# Side-chain swaps in a minibinder against a DUF1214 protein

The target was a DUF1214 domain-containing protein from Flavobacteriaceae.

Target sequence: MTQAPKGAGSQYITATKDSEGQWLNGSNTYMMEIPPNVPETNFWSVILYDAKYHSMVLNEQYKWGVNSNIEGIQQEKDGSIKPYFSPEKPNGVADKNWIQTNHKQAYFVWFRVYGPKESWYDNSWVLPNIEKK

Starting binder: GPDEVVELLAPVSEELVAEYRELQAHPEKYNDDNPVVQKIMGAATEAMIEAGLLDSDGKNPKESNYQIIMSIIPEQGLIRVRLRRQKQ

Here is the predicted structure of the unmutated complex.
Amino acid sequence: MTQAPKGAGSQYITATKDSEGQWLNGSNTYMMEIPPNVPETNFWSVILYDAKYHSMVLNEQYKWGVNSNIEGIQQEKDGSIKPYFSPEKPNGVADKNWIQTNHKQAYFVWFRVYGPKESWYDNSWVLPNIEKK
Amino acid sequence: GPDEVVELLAPVSEELVAEYRELQAHPEKYNDDNPVVQKIMGAATEAMIEAGLLDSDGKNPKESNYQIIMSIIPEQGLIRVRLRRQKQ
């Protein structure tokens, strides 16, 4: 089994469905839990990708995701970060944690780790399934 | 043998490989809206559609207990896509 050299470049996870096995739809509200200590040496990012047009989502925010370089992104007590994907910002969600989707928009999510560390490769750090809210 | 991991290897153009190598040499330019990153995601999306891992509307026909993991192997001119079983 061949894999990319460890620590080089980026590794990507593609998420197309929620934890119940349903395709992601822009009309719904979803939450992605990003556990603390993401194994990156440069940054991580979450990118919403329009499945129909094969491009980053276009919305009124001009914002297709969140990443580790965003100052002031809201963290949970345990250091995890919970981006939300929805057509309207949910109550209690920080502006920086919200990515606007379009109603009926088919999309999927790229989670990108640049310069991945050992816990990426040995699966001691894992990205949970996206949850529908 | 048992196929617990599905692996797809798809060629990428020599031009995209060269652009990716240039980006790697200049990590300060590596960000989400970089055109090379967008080209990689597009090429990977097309490869996954061609292989039946996604349909043209981005719907995955496989069970949701797999994660799709993608990386670039510039030394081989390939995108590598794997399915990793995810326990609940």

All structures here were computed, so every effect on binding is a prediction rather than a measurement.

1. Binder T45, in helix 2, rested against target Y49, H54 and F108. The swap evaluated was T45L, and the result was a looser predicted binder than the starting design, which remained the baseline. Leucine kept target H54 and F108 but left Y49, which also lost its hydrogen bond to the backbone of binder G42. The larger side chain may have nudged the helix.

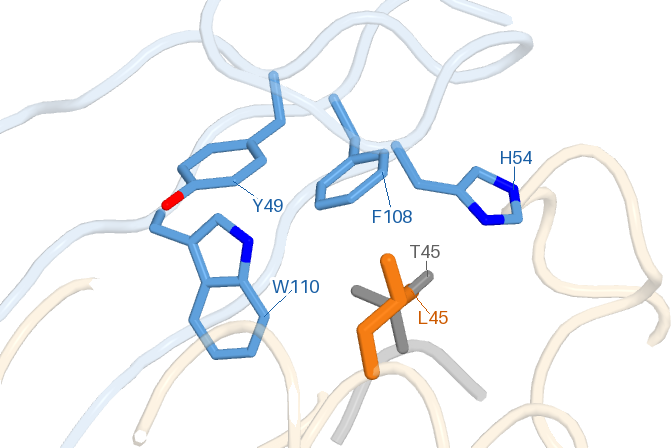
T45L, with the old side chain gray, the new one orange, and target Y49, H54, F108 and W110 blue. In every panel, a dashed line is a polar contact in that particular model; the discussion ignores those that don't recur across predictions.

2. Binder Y30 touched target F43 and Y114, binder K59 touched target W23, and binder M70 touched target Y12 and W110. If Y30M, K59R and M70A went ahead, the prediction ran, the baseline would be roughly matched, so it stayed. Both loop positions kept their partners, and binder M30 added a backbone hydrogen bond to target R112. Alanine retained only the backbone pairing with target Y12. Gains and losses may have cancelled.

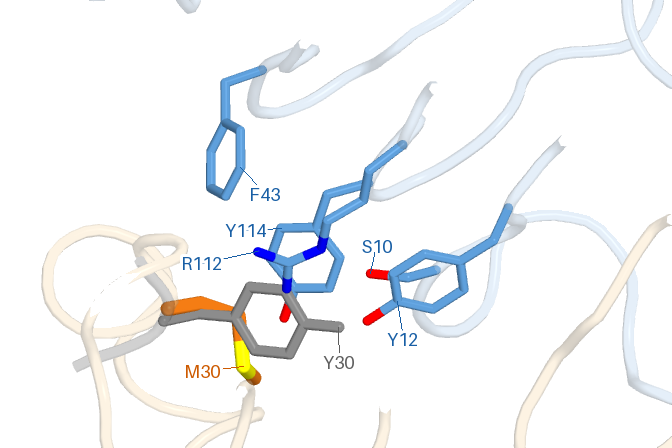
Y30M beside target F43, R112 and Y114.

3. Binder S64 lay against target K17, while binder Q67, in strand 2, touched target I13 and hydrogen-bonded to the L127 backbone. S64Q and Q67T, applied together, yielded a far looser predicted binder and were dropped. The binder could not be placed reliably on the target, leaving no contacts to explain why.

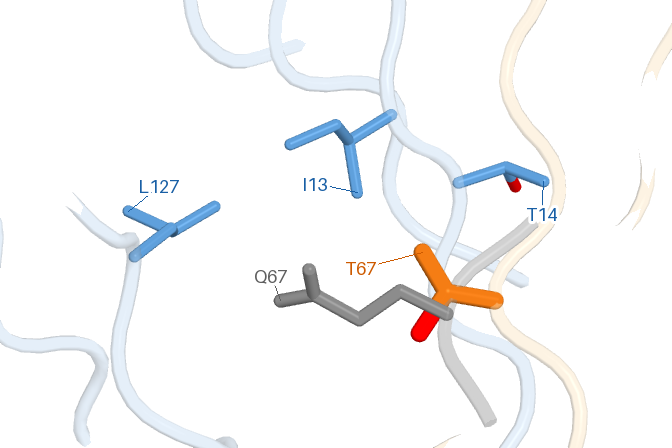
Q67T beside target I13, T14 and L127.

4. The next swap was M70W, where the binder's strand 2 paired with target Y12 and its methionine touched target Y12 and W110. The predicted hold was neither tighter nor looser, and the baseline stood. Tryptophan preserved those contacts and hydrogen-bonded to target T14, but binder T45 left target Y49 and F108, possibly offsetting the gain.

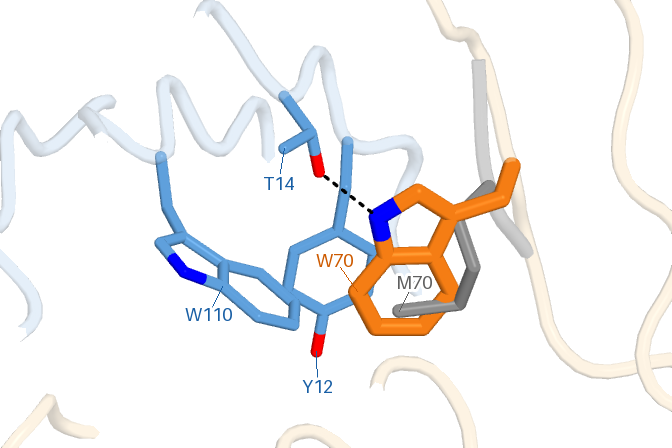
M70W among target Y12, T14 and W110.

5. Binder K59 leaned on target W23, and binder Q76 grazed target T2. The variant assessed carried K59E and Q76E, and its modelled binding was weaker than the baseline's, so neither was kept. Binder E59 scarcely reached target W23, and binder E76 had no stable partner. An aromatic face generally suits a positive side chain better than a carboxylate, which may explain the loss, although neither swap was isolated.

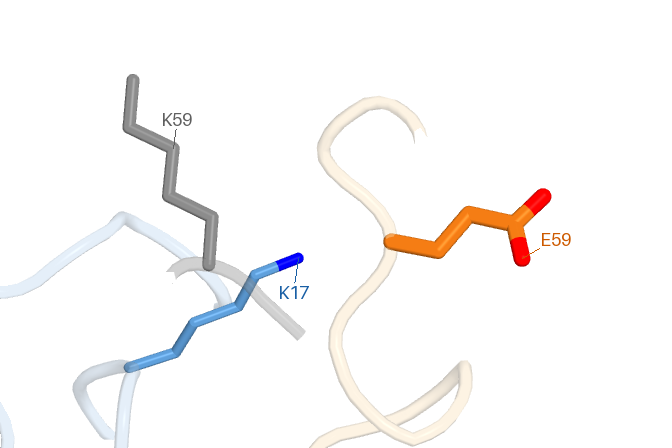
K59E near target K17, with the old binder laid onto the new pose.

6. Binder D32 formed a salt bridge with target R112, hydrogen-bonded to S45 and touched I47; binder M41 met target I47, Y49 and W110. Predicted affinity following D32E and M41F turned out lower, and both were discarded. Phenylalanine added target Y12, while glutamate traded target S45 and R112 for W64 and N67. The broken salt bridge was a plausible cause.

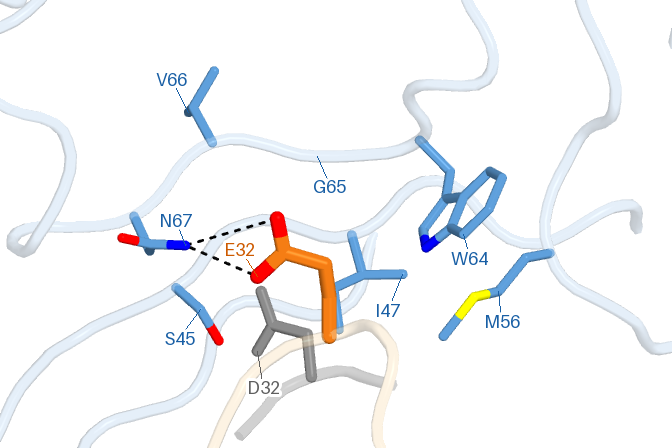
D32E among target S45, I47, W64 and N67.

7. This step evaluated D32E alone, replacing the loop aspartate that engaged target S45, I47 and R112. The resulting binder was predicted to be looser than the baseline and was set aside. Glutamate lost all those contacts and merely brushed target W64 and N67. Since the charge was unchanged, the site appeared to need aspartate's shorter reach.

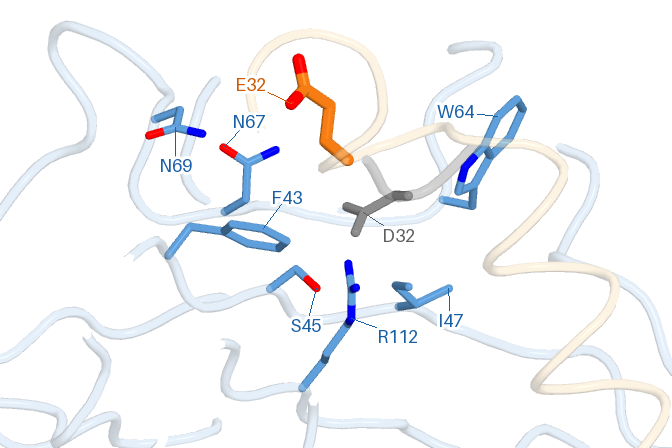
D32E with target S45, I47, W64, N67 and R112.

8. Binder N60 touched target T16 and made backbone hydrogen bonds to K17 and W23. Binder T45 met target Y49, H54 and F108, and binder M70 met target Y12 and W110. If T45L, N60A and M70W went ahead, the baseline was expected to be far outperformed, and this variant replaced it. Leucine now kept all of threonine's partners, tryptophan added a hydrogen bond to target T14, and alanine retained only the bond to target W23. Nearby, the backbone of binder P61 bonded to target K17, and binder K62 reached target W23. Neither T45L nor M70W had helped alone, so the swaps may have cooperated, though N60A was never tried by itself.

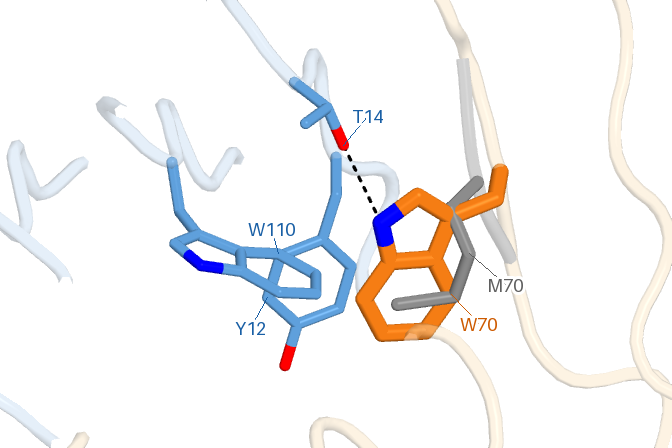
M70W beside target Y12, T14 and W110.

9. Binder K59 rested on target W23, while binder I68 met target T14 through both backbone and side chain. Applying K59Q and I68Q yielded a much looser modelled binder, which was not retained. Binder Q59 still touched target W23, but binder Q68 kept only its backbone pairing, and binder S64 lost a hydrogen bond to target K17. Lost strand packing or lost charge could have contributed.

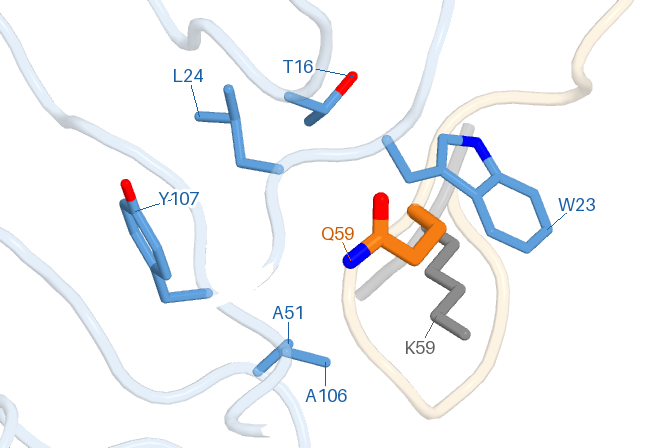
K59Q near target T16, W23 and A51.

10. The swap here was D57E, at a binder loop position that skimmed target A51 and K52. The computed hold was about the same, leaving the baseline in place. Glutamate only grazed target A51 and H54, suggesting that extra length mattered little at this fringe.

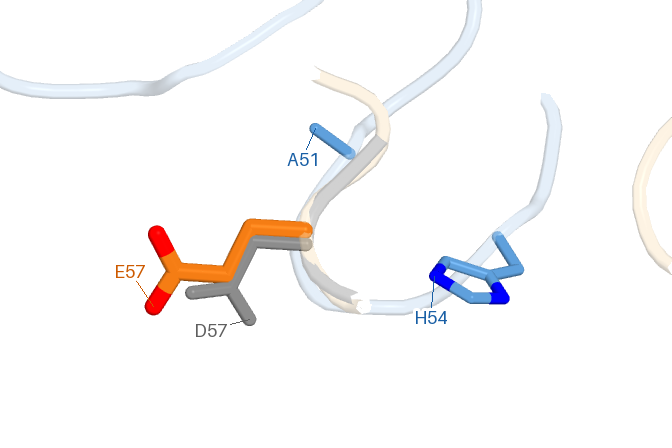
D57E near target A51 and H54.

11. Binder S64 hydrogen-bonded to target K17 through both backbone and side chain, whereas binder Q76 had no lasting contact. For the S64A and Q76N variant, predicted binding was far weaker than that of the baseline, which stood. Asparagine reached target T2, but alanine, lacking a hydroxyl, kept only the backbone bond. Binder D32 also lost its salt bridge to target R112, and either polar loss could have mattered.

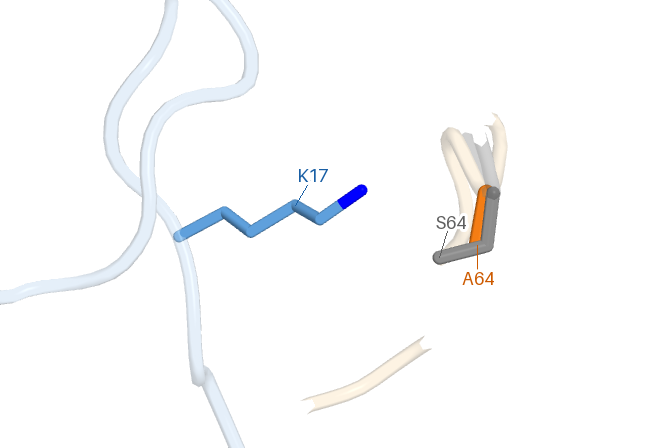
S64A beside target K17.

12. Binder Y30 now hydrogen-bonded to target S10 and lay against R112 and Y114. Computed affinity following Y30L turned out higher, making this the baseline. Leucine stayed on target Y114 and formed a backbone hydrogen bond to R112. Elsewhere, binder M41 gained target M56, and target T14 exchanged its bond with binder W70 for another to the backbone of binder I68. A smaller hydrophobic side chain perhaps let the loop settle closer, as methionine had made the same bond to target R112 in step 2.

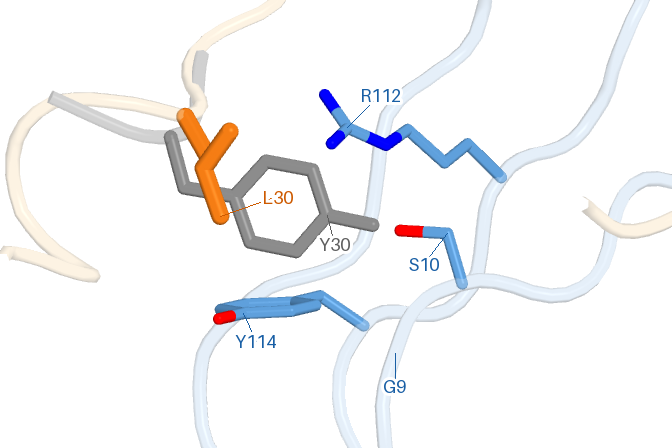
Y30L among target S10, R112 and Y114.

13. Hydrogen bonds linked binder E46 to target H54, the backbone of binder P61 to target K17, and binder R80 to the backbone of target T2. Under evaluation were E46H, P61W and R80M, and the result was a looser predicted binder, so the baseline held. Histidine and tryptophan found no steady partners, while methionine lay against target T2 and Q3. Lost hydrogen bonds may have outweighed that packing, but no single swap could be blamed.

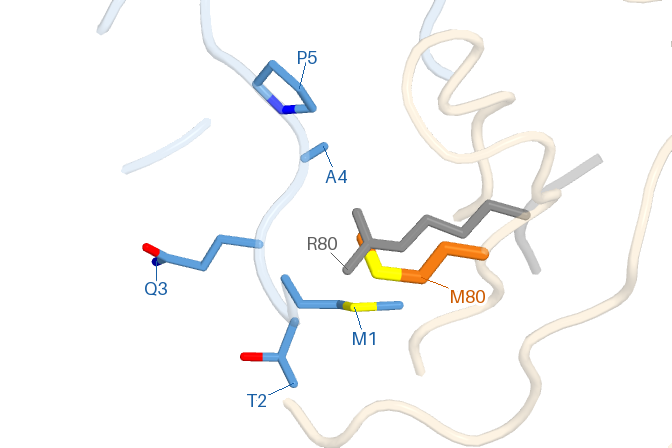
R80M near target M1, T2 and Q3.

14. Binder A60 bonded through its backbone to target W23, binder W70 lay on target Y12 and W110, and binder G77 had no consistent partner. If A60N, W70M and G77N went ahead, the baseline would be by far the better predicted binder, so it was kept. Binder N60 only brushed target K17 and W23, methionine missed target W110, and binder N77 remained unengaged. This suggested that the alanine and tryptophan from step 8 mattered, although G77N clouded the comparison.

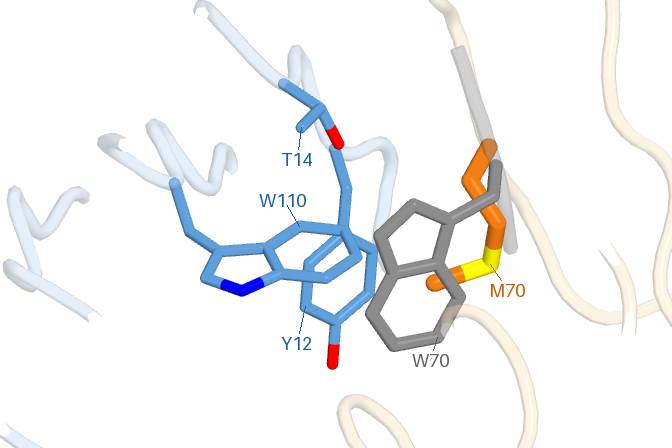
W70M among target Y12, T14 and W110.

15. Binder D33 skimmed target M56 and W64, while binder E46 touched and hydrogen-bonded to target H54. D33T and E46V, once applied, yielded a binder predicted to be about equivalent to the baseline and were not adopted. Threonine settled against target W64, and valine nearly lost target H54. Either the changes balanced or that hydrogen bond was worth little.

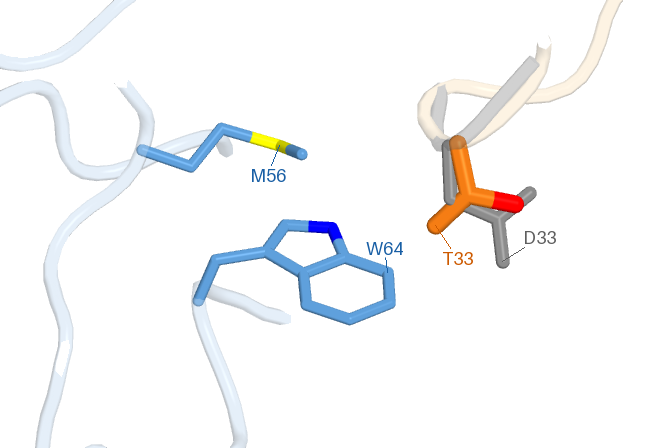
D33T beside target M56 and W64.

16. The swaps were E7R and K59I, at binder positions touching target M1 and W23, respectively. The modelled hold was far looser, and both were dropped. Arginine made no stable contact, whereas isoleucine spread across target T16, W23 and A51. However, binder Q38 and M41 left target M56, and binder L45 left target Y49. Extra loop packing apparently could not compensate for a less well seated helix 2.

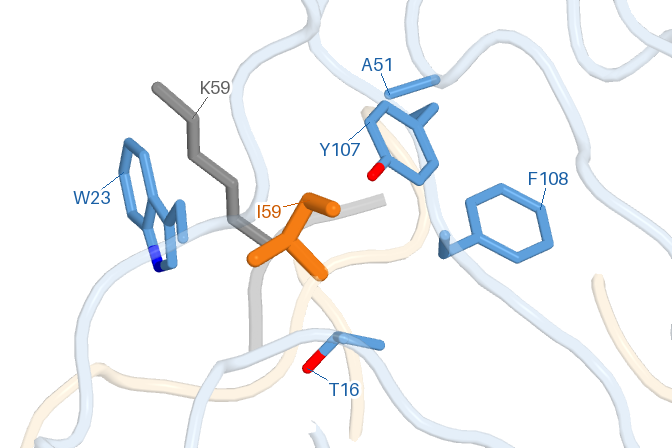
K59I among target T16, W23 and A51.

17. Binder E7, in strand 1, touched target M1, and binder R82, in strand 3, hydrogen-bonded to target Q11. Predicted affinity after E7D and R82P came out much lower, leaving the baseline unchanged. Neither new residue held a target contact, and binder M41 lost target Y12 and M56. Proline lacks a backbone amide hydrogen and may have distorted the strand, though its effect was not isolated.

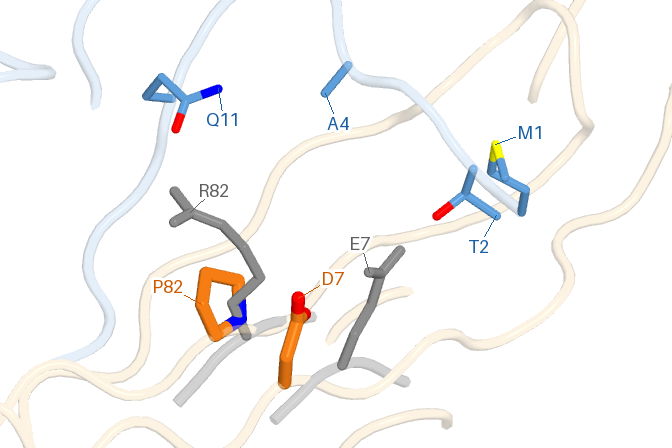
R82P and E7D with target M1, T2, A4 and Q11.

18. In the loop before helix 2, binder P27 touched target Y114, and binder N31 grazed target F43 and R112. The variant assessed carried P27W and N31Q, and its predicted binding was stronger than the baseline's, so both were carried forward. Tryptophan covered target N42, F43 and Y114, while glutamine lay against target F43 and hydrogen-bonded to N69. The broad ring and the longer amide probably reached underused surface, though their shares could not be separated.

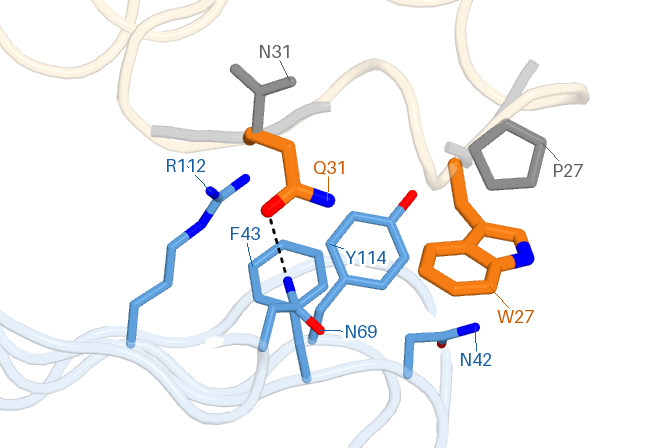
P27W and N31Q among target N42, F43, N69 and Y114.

19. Binder M41 sat among target Y12, Y49, M56 and W110, with binder W70 also on target Y12 and W110. The swaps evaluated were M41F and W70V, and the resulting binder was predicted to be far looser, so the baseline stayed. Phenylalanine gained target I47 but lost M56 and W110, while valine kept tryptophan's partners with a much smaller side chain. A rigid ring may have fitted less well than flexible methionine, or valine may have left a gap.

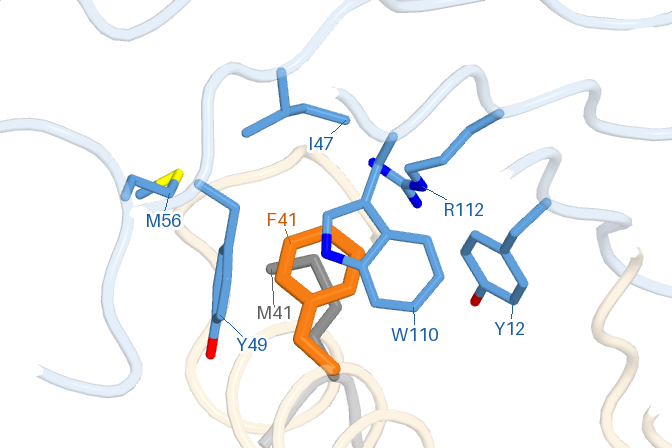
M41F among target Y12, I47, Y49, M56 and W110.

The best design came from step 18 and carried P27W, Y30L, N31Q, T45L, N60A and M70W. It was predicted to bind far better than the start, with a confidently modelled interface.

Final binder: GPDEVVELLAPVSEELVAEYRELQAHWEKLQDDNPVVQKIMGAALEAMIEAGLLDSDGKAPKESNYQIIWSIIPEQGLIRVRLRRQKQ

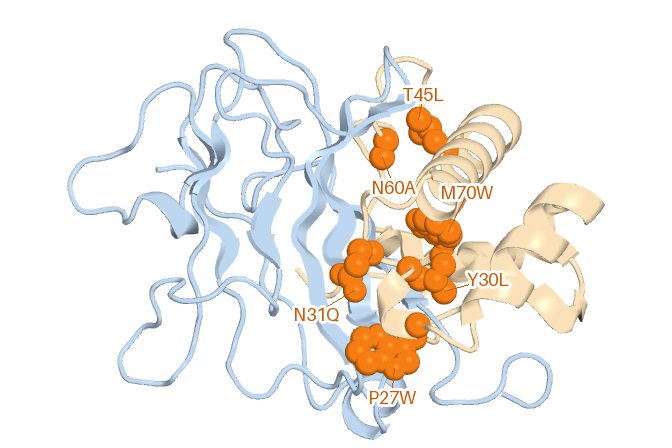
The whole final complex, with the target pale blue, the binder pale orange, and side chains that differ from the start as orange spheres.

The predictions favored hydrophobic cover for the target's aromatic residues, supported by well-placed polar bonds. In the binder loop before helix 2, that meant a broad aromatic at 27 and leucine at 30 against target Y114, glutamine at 31 reaching target F43 and N69, and a short acidic side chain at 32 for target S45 and R112. In helix 2, binder M41, L45 and M48 together covered target Y12, Y49, H54, F108 and W110. In strand 2, binder I68 and W70 combined backbone pairing with packing on target T14 and Y12. Binder L45 and W70 helped only when introduced together with a small alanine at 60.

More tentatively, since the evidence came from combined swaps, the predictions favored a long positive side chain at binder 59 beside target W23 and serine at binder 64 for target K17. They argued against lengthening binder D32 and, less directly, against phenylalanine at 41, glutamine at 68 or proline in strand 3. New contacts at the edges seldom paid when the central packing or the salt bridge was lost.